Student: The target is a metallophosphoesterase from Bacillus sp. MUM 116, possibly a single domain of it: MMIDPNQIFEQSKDVIVSNMGQEKVMLSIANGRYYNLGELGGDIWELLCEPKTINQLISELLEVYDVDRVQCEQQVSTFLRHLFEEQLIKFS

The starting design is a 72-residue minibinder: PYKSLFDLVKSYPKDLDADLSEEEERELVRDAREWMKENQIYFAFEPSANYSDEDLLILIYQTIEVLKKMEQ

The two are predicted to dock like this:
Amino acid sequence: MMIDPNQIFEQSKDVIVSNMGQEKVMLSIANGRYYNLGELGGDIWELLCEPKTINQLISELLEVYDVDRVQCEQQVSTFLRHLFEEQLIKFS
Amino acid sequence: PYKSLFDLVKSYPKDLDADLSEEEERELVRDAREWMKENQIYFAFEPSANYSDEDLLILIYQTIEVLKKMEQ
């Protein structure tokens, strides 16, 4: 499912983040669940400390990761969809 | 049928206030690891099977701290 390129996402409140090696793990107080974001997911989460569109996230990630843009778009879209479904991010 | 890790901690048969012994910490980690496997804790992108005991204990203490705040 494609994400609206103009949609701005922001972090939800009431999450606690821990570093576990190179990965970030979140505790959602509202959901009472733990989520392992991994290294890439952790980087996306950090970028969302300021609200951003999907294209802003992709552009910033391509400056750090040596990957194909289409591949990056698909991974970011999948990650954002999972976060949104779990209410860990919201529309801004 | 499964609820949340908070339900595990709330239902744990031991008092989980501060001052757990090292043996009690090991037992809690073992039980939590088993419970987490059975309850399919959601992991975006990279589900982990390799949390260290120390990492799990950190997560458990964070859960306890949240529960203490909620009970106030």

What does the site look like?

Tutor: The target's strands present M20, V25, L27, I29 and the stretch from G32 to G38, while its helices contribute F79, H82 and L83. All structures and binding effects discussed here are computed, not measured.

Student: The start is our first template, the design we mutate. What do L5A and F6L do together in helix 1?

Tutor: Computed binding is essentially unchanged, so the template stays. Neither design can be placed reliably on the target, leaving no contacts to compare.

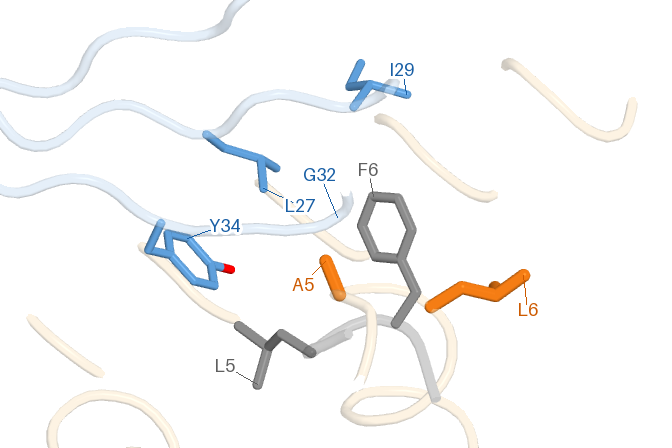
L5A and F6L near target L27, I29, G32 and Y34, with old side chains gray, new ones orange and target residues blue. These views use one predicted model apiece and draw its polar contacts as dashes; only those that persist from model to model count as bonds in the text.

Student: And L5A alone?

Tutor: Computed binding goes up, and this variant becomes the template. A pose emerges in which A5 rests against target Y34 and forms a backbone hydrogen bond with target G32. The smaller side chain may let the helix approach closely, a benefit that F6L apparently cancels.

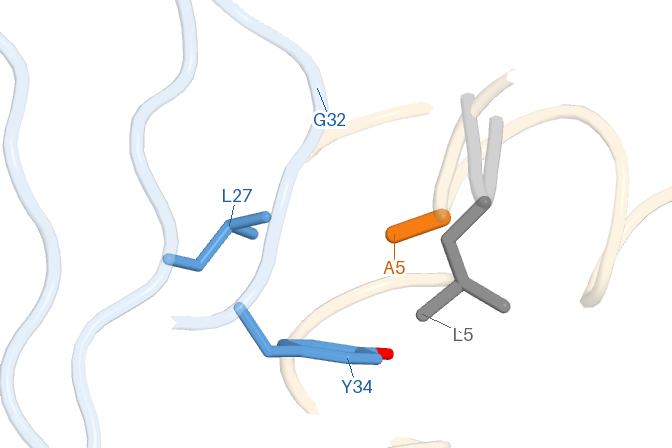
L5A beside target L27, G32 and Y34.

Student: What about L59F in helix 3?

Tutor: It is predicted to be very damaging. Leucine sits against target M20 and Y34, whereas the variant has no dependable pose. The rigid ring may fit that space poorly.

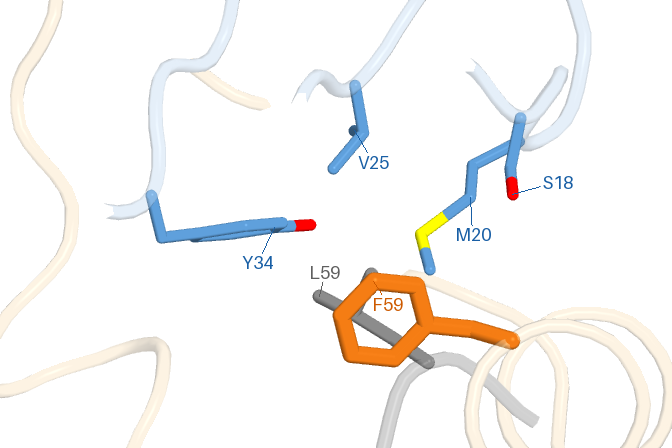
L59F with target S18, M20, V25 and Y34.

Student: How does the loop mutation Y51E fare?

Tutor: The calculation strongly disfavors it. Tyrosine contacts target M20 and V25 and hydrogen-bonds to target N36. With glutamate the placement becomes uncertain, perhaps because a charged group covers that nonpolar surface badly.

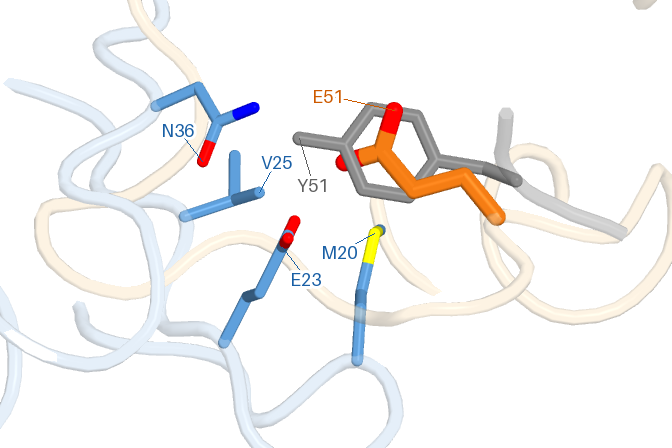
Y51E, laid onto the earlier pose, near target M20, E23, V25 and N36.

Student: And L56A in helix 3?

Tutor: Computed binding goes down sharply, and no reliable pose remains. L56 only grazes target M20, so that contact hardly explains the loss. The leucine might also support the binder's own fold.

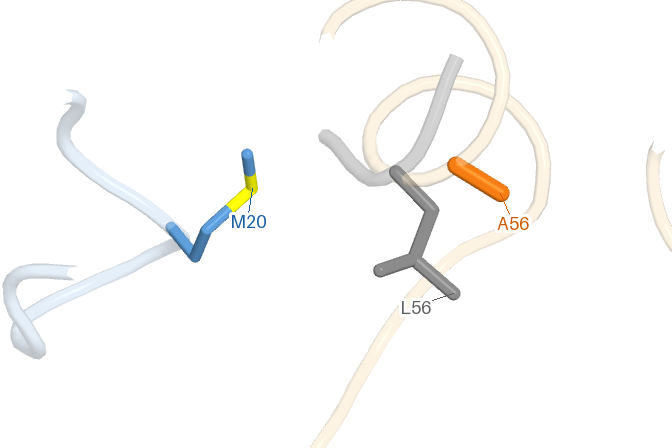
L56A beside target M20.

Student: What happens with L59A?

Tutor: This is heavily disfavored too, and the binder no longer settles into a clear position. A methyl group is probably too short to replace leucine against target M20 and Y34.

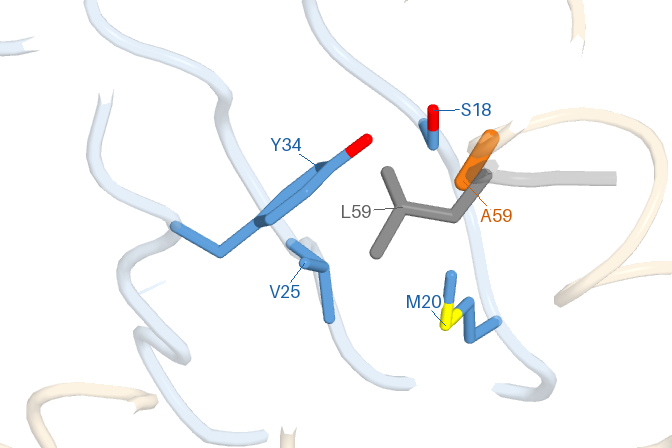
L59A near target S18, M20, V25 and Y34.

Student: And L59V?

Tutor: Computed binding goes down, though less steeply. Valine still reaches target M20 and Y34, but binder F6 loses target I29. Since both larger and smaller replacements fall short, leucine's shape seems to matter for seating the binder.

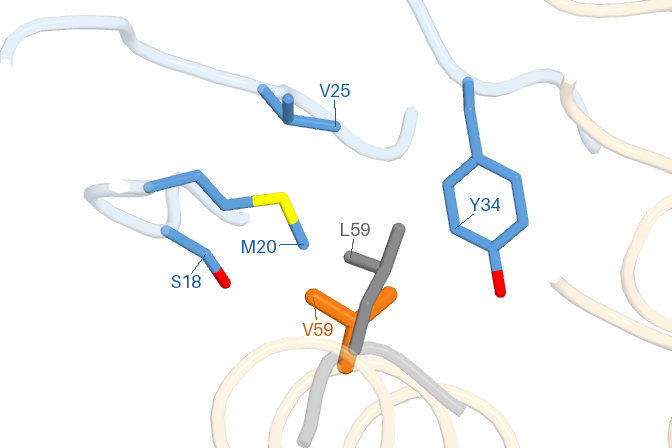
L59V among target S18, M20, V25 and Y34.

Student: What does F43Q do in the binder's strand?

Tutor: It is predicted to be severely damaging. Phenylalanine leans on target F79, while the glutamine variant cannot be placed with confidence. A polar amide presumably suits that hydrophobic neighbor poorly.

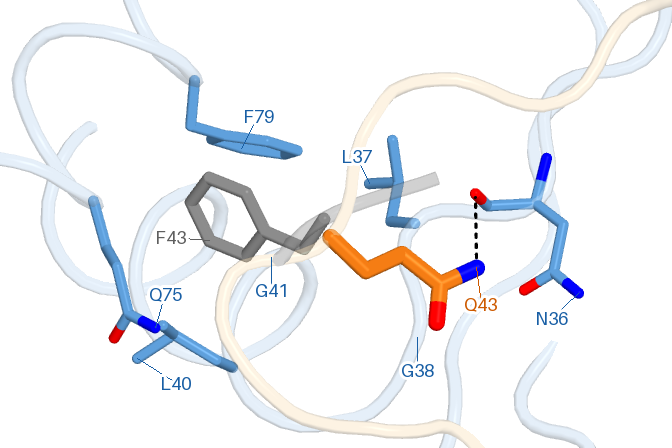
F43Q with nearby target residues, including L37, L40, Q75 and F79.

Student: And F43I at the same position?

Tutor: That is predicted to be advantageous, and it joins L5A in the template. Isoleucine keeps target F79, adds target Y35, L37 and H82, and makes a backbone hydrogen bond with target N36. Binder Y2, A44 and F45 gain contacts with target R33, L37 and F79 respectively, although binder Q40 loses target N36. Beta-branched residues suit strands, which may help this one lie along the target's.

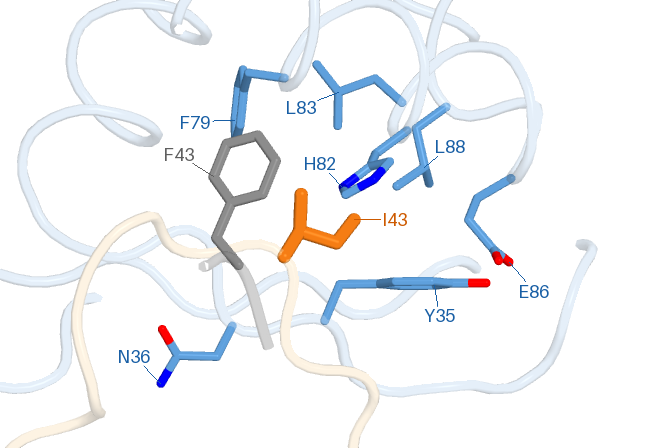
F43I, with the old binder laid onto the new pose, near target Y35, N36, F79 and H82.

Student: What about V66R in helix 3?

Tutor: Computed binding goes down a long way. Valine nestles against target I16 and I29, and with arginine the pose becomes unreliable. A long, charged side chain is a likely mismatch for that greasy patch.

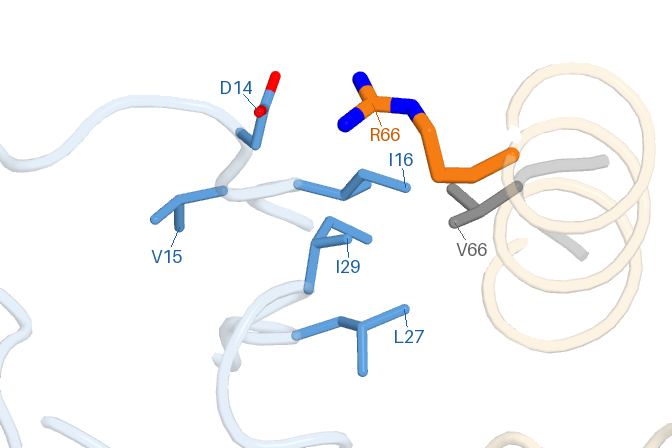
V66R near target I16, L27 and I29.

Student: How do the loop mutations Q40V and Y51H do together?

Tutor: The calculation favors the pair, and both enter the template. Where Q40 touches target Y34, V40 spans target Y34, Y35 and N36. H51 keeps target M20, gives up target V25, and hydrogen-bonds to target E23 instead of N36. Contacts shift elsewhere too: binder F45 gains target G41 and binder L56 settles onto target M20, while binder A44 loses its backbone bond to target N36. Neither mutation can be credited alone.

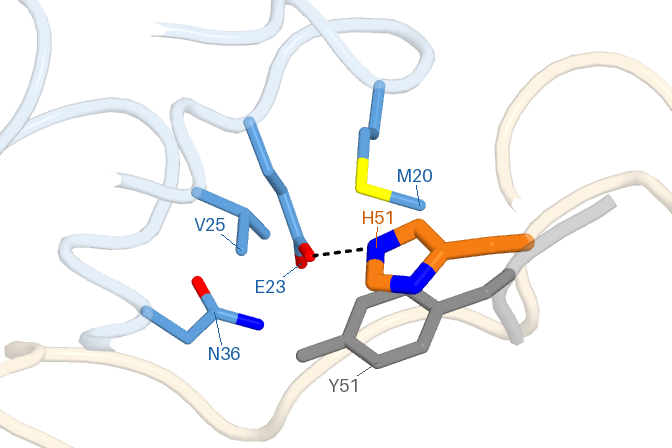
Y51H with target M20, E23, V25 and N36.

Student: And E46N with S48E, in the loop after the strand?

Tutor: Together they are predicted to be highly damaging. E46 lies near the like charges of target E23 and E39, but hydrogen-bonds to the latter's backbone, and S48 bonds to target E23 and N36. The replacements lose these bonds and only brush the target. That may outweigh any relief from repulsion, especially as E48 brings its own negative charge.

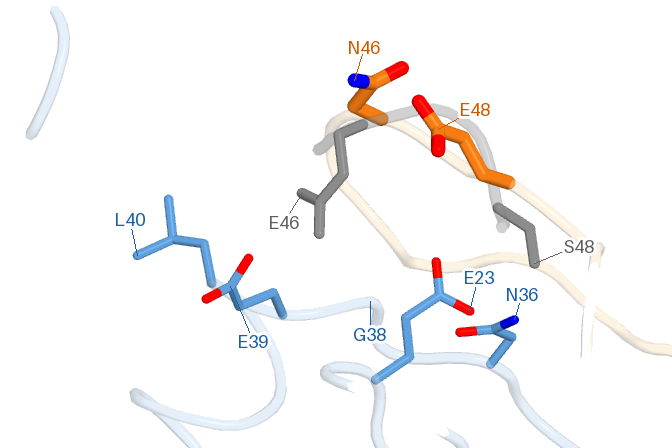
E46N and S48E near target E23, N36 and E39.

Student: What does L56M do?

Tutor: Computed binding goes down markedly. Leucine now sits against target M20, which methionine scarcely reaches, and binder Q62 loses target I16. Taken with L56A, this suggests a need for leucine's branched bulk.

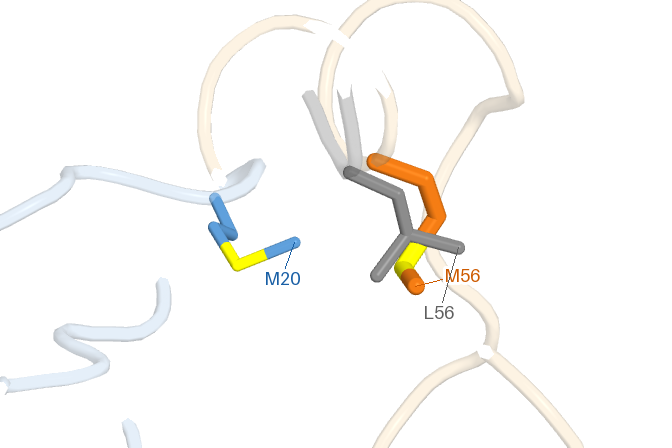
L56M next to target M20.

Student: And I41Q in the strand?

Tutor: It is strongly disfavored by the calculation. The backbone bonds to target Y34 and N36 survive, as does contact with target Y35, but packing against target R33 disappears and binder F6 loses target I29. Backbone pairing alone appears insufficient.

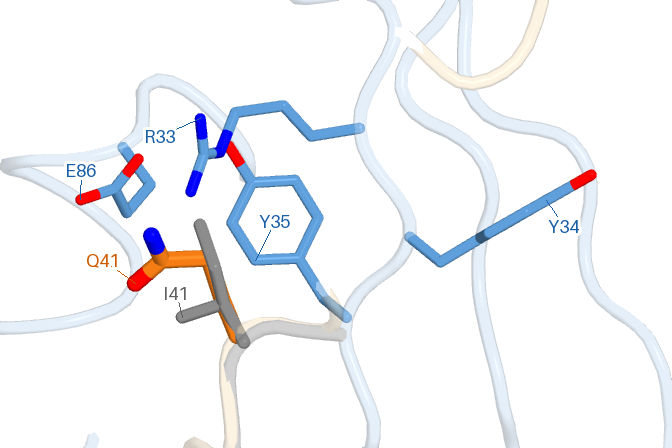
I41Q with target R33, Y34, Y35 and E86.

Student: What about T63I in helix 3?

Tutor: The mutation is predicted to be very damaging. Threonine touches target L27 and Y34 and hydrogen-bonds to the tyrosine, whereas isoleucine, lacking a hydroxyl, retains only target L27. Despite some new packing elsewhere, binder A5 loses target G32 and Y34. The polar contact may help position both helices.

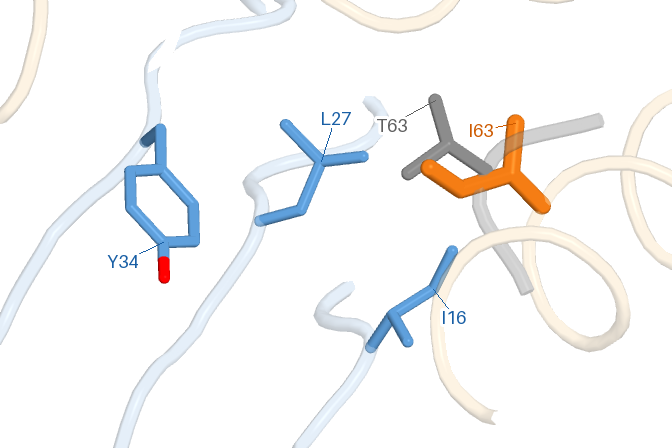
T63I beside target I16, L27 and Y34.

Student: And A5L combined with the loop mutation P13V?

Tutor: Computed binding goes down steeply. L5 still meets target Y34 but lacks the backbone bond to target G32, and binder F6 loses target I29 and G32. Position 13 has no consistent target contact either way. The earlier L5A result points to leucine's bulk, though replacing proline could also affect the fold.

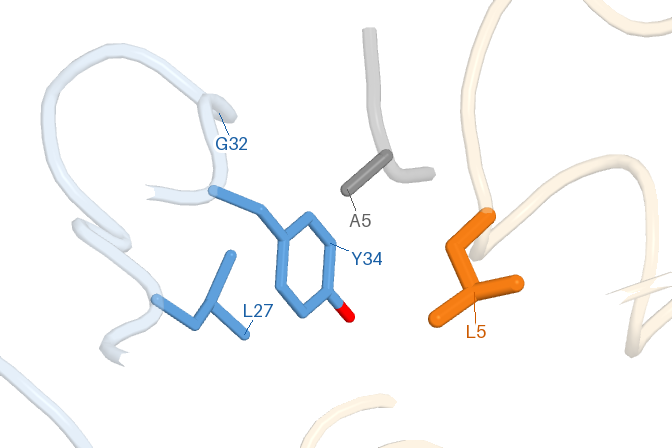
A5L near target L27, G32 and Y34.

Student: How does L59F fare on the current template?

Tutor: The calculation again disfavors it strongly. The ring keeps target M20 and V25 but trades target Y34 for S18. New contacts form around target N19 to G21, while binder A5 and F6 lose their hold on target G32. The larger residue seems to shift the binder at the expense of helix 1.

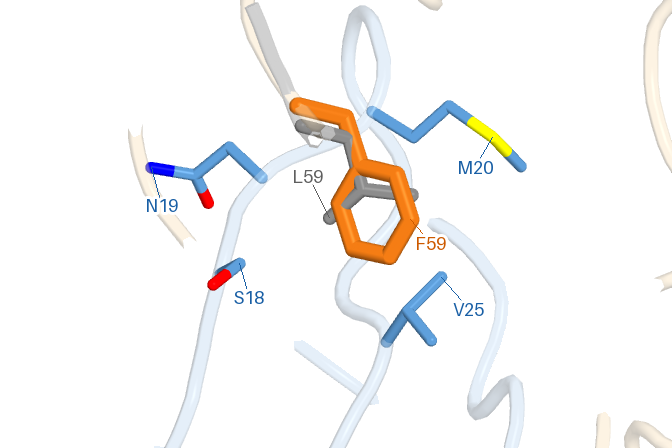
L59F, with the old binder laid onto the new pose, near target S18, N19, M20 and V25.

Student: And I43M?

Tutor: Computed binding goes down greatly, which the local contacts don't explain: methionine keeps all of isoleucine's partners and adds target L37. Elsewhere, binder A44 regains its backbone bond to target N36, but binder A44, F45 and L59 lose target L37, G41 and V25 respectively. A flexible, unbranched side chain may brace the strand less well.

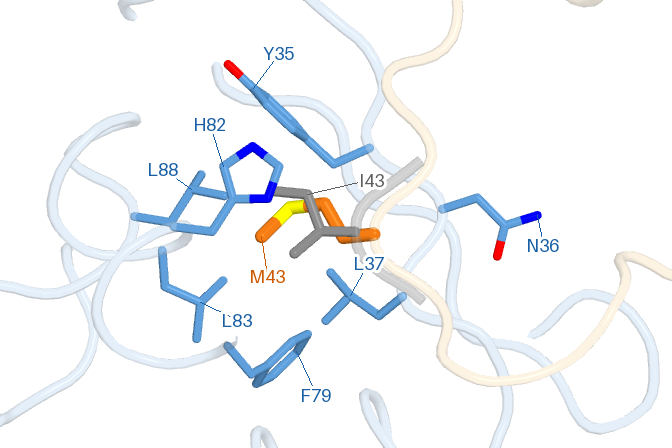
I43M among target Y35, L37, F79, H82 and L83.

Student: Which design comes out best overall?

Tutor: The one carrying L5A, Q40V, F43I and Y51H, with a confidently modelled interface and computed binding far above the start: PYKSAFDLVKSYPKDLDADLSEEEERELVRDAREWMKENVIYIAFEPSANHSDEDLLILIYQTIEVLKKMEQ

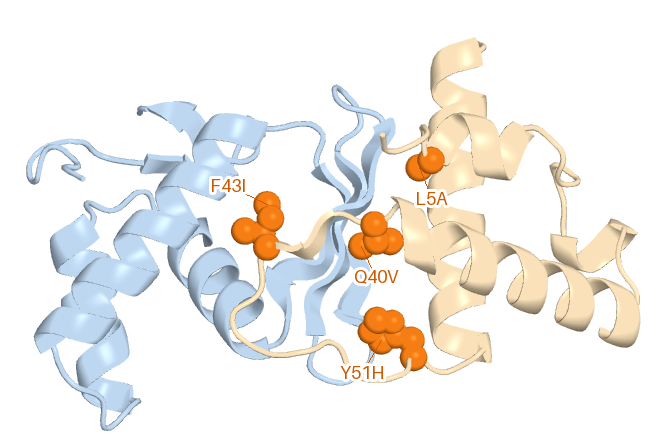
The final complex, with the target pale blue, the binder pale orange and side chains that differ from the start as orange spheres.

Student: So what does this target want from a binder?

Tutor: The predictions favor a strand that pairs with the backbone of target Y34 and N36, with isoleucine at binder positions 41 and 43. Binder I43 and F45 cover the hydrophobic surface around target F79. In the flanking loops, V40 and H51 are favored as a pair, and binder S48 and H51 offer hydrogen bonds to target E23.

Helix 1 does best with a small alanine at 5, close to target G32, and phenylalanine at 6. Helix 3 favors leucines at 56 and 59 against target M20, a threonine at 63 bonding to target Y34, and a compact valine at 66 against target I16, L27 and I29.

The predictions argue against charged or amide side chains at 41, 43, 51 and 66, where those tried fare badly, and against giving up the loop's hydrogen bonds. They also discourage resizing well-fitted hydrophobic residues, since even a conservative swap can cost contacts across the interface.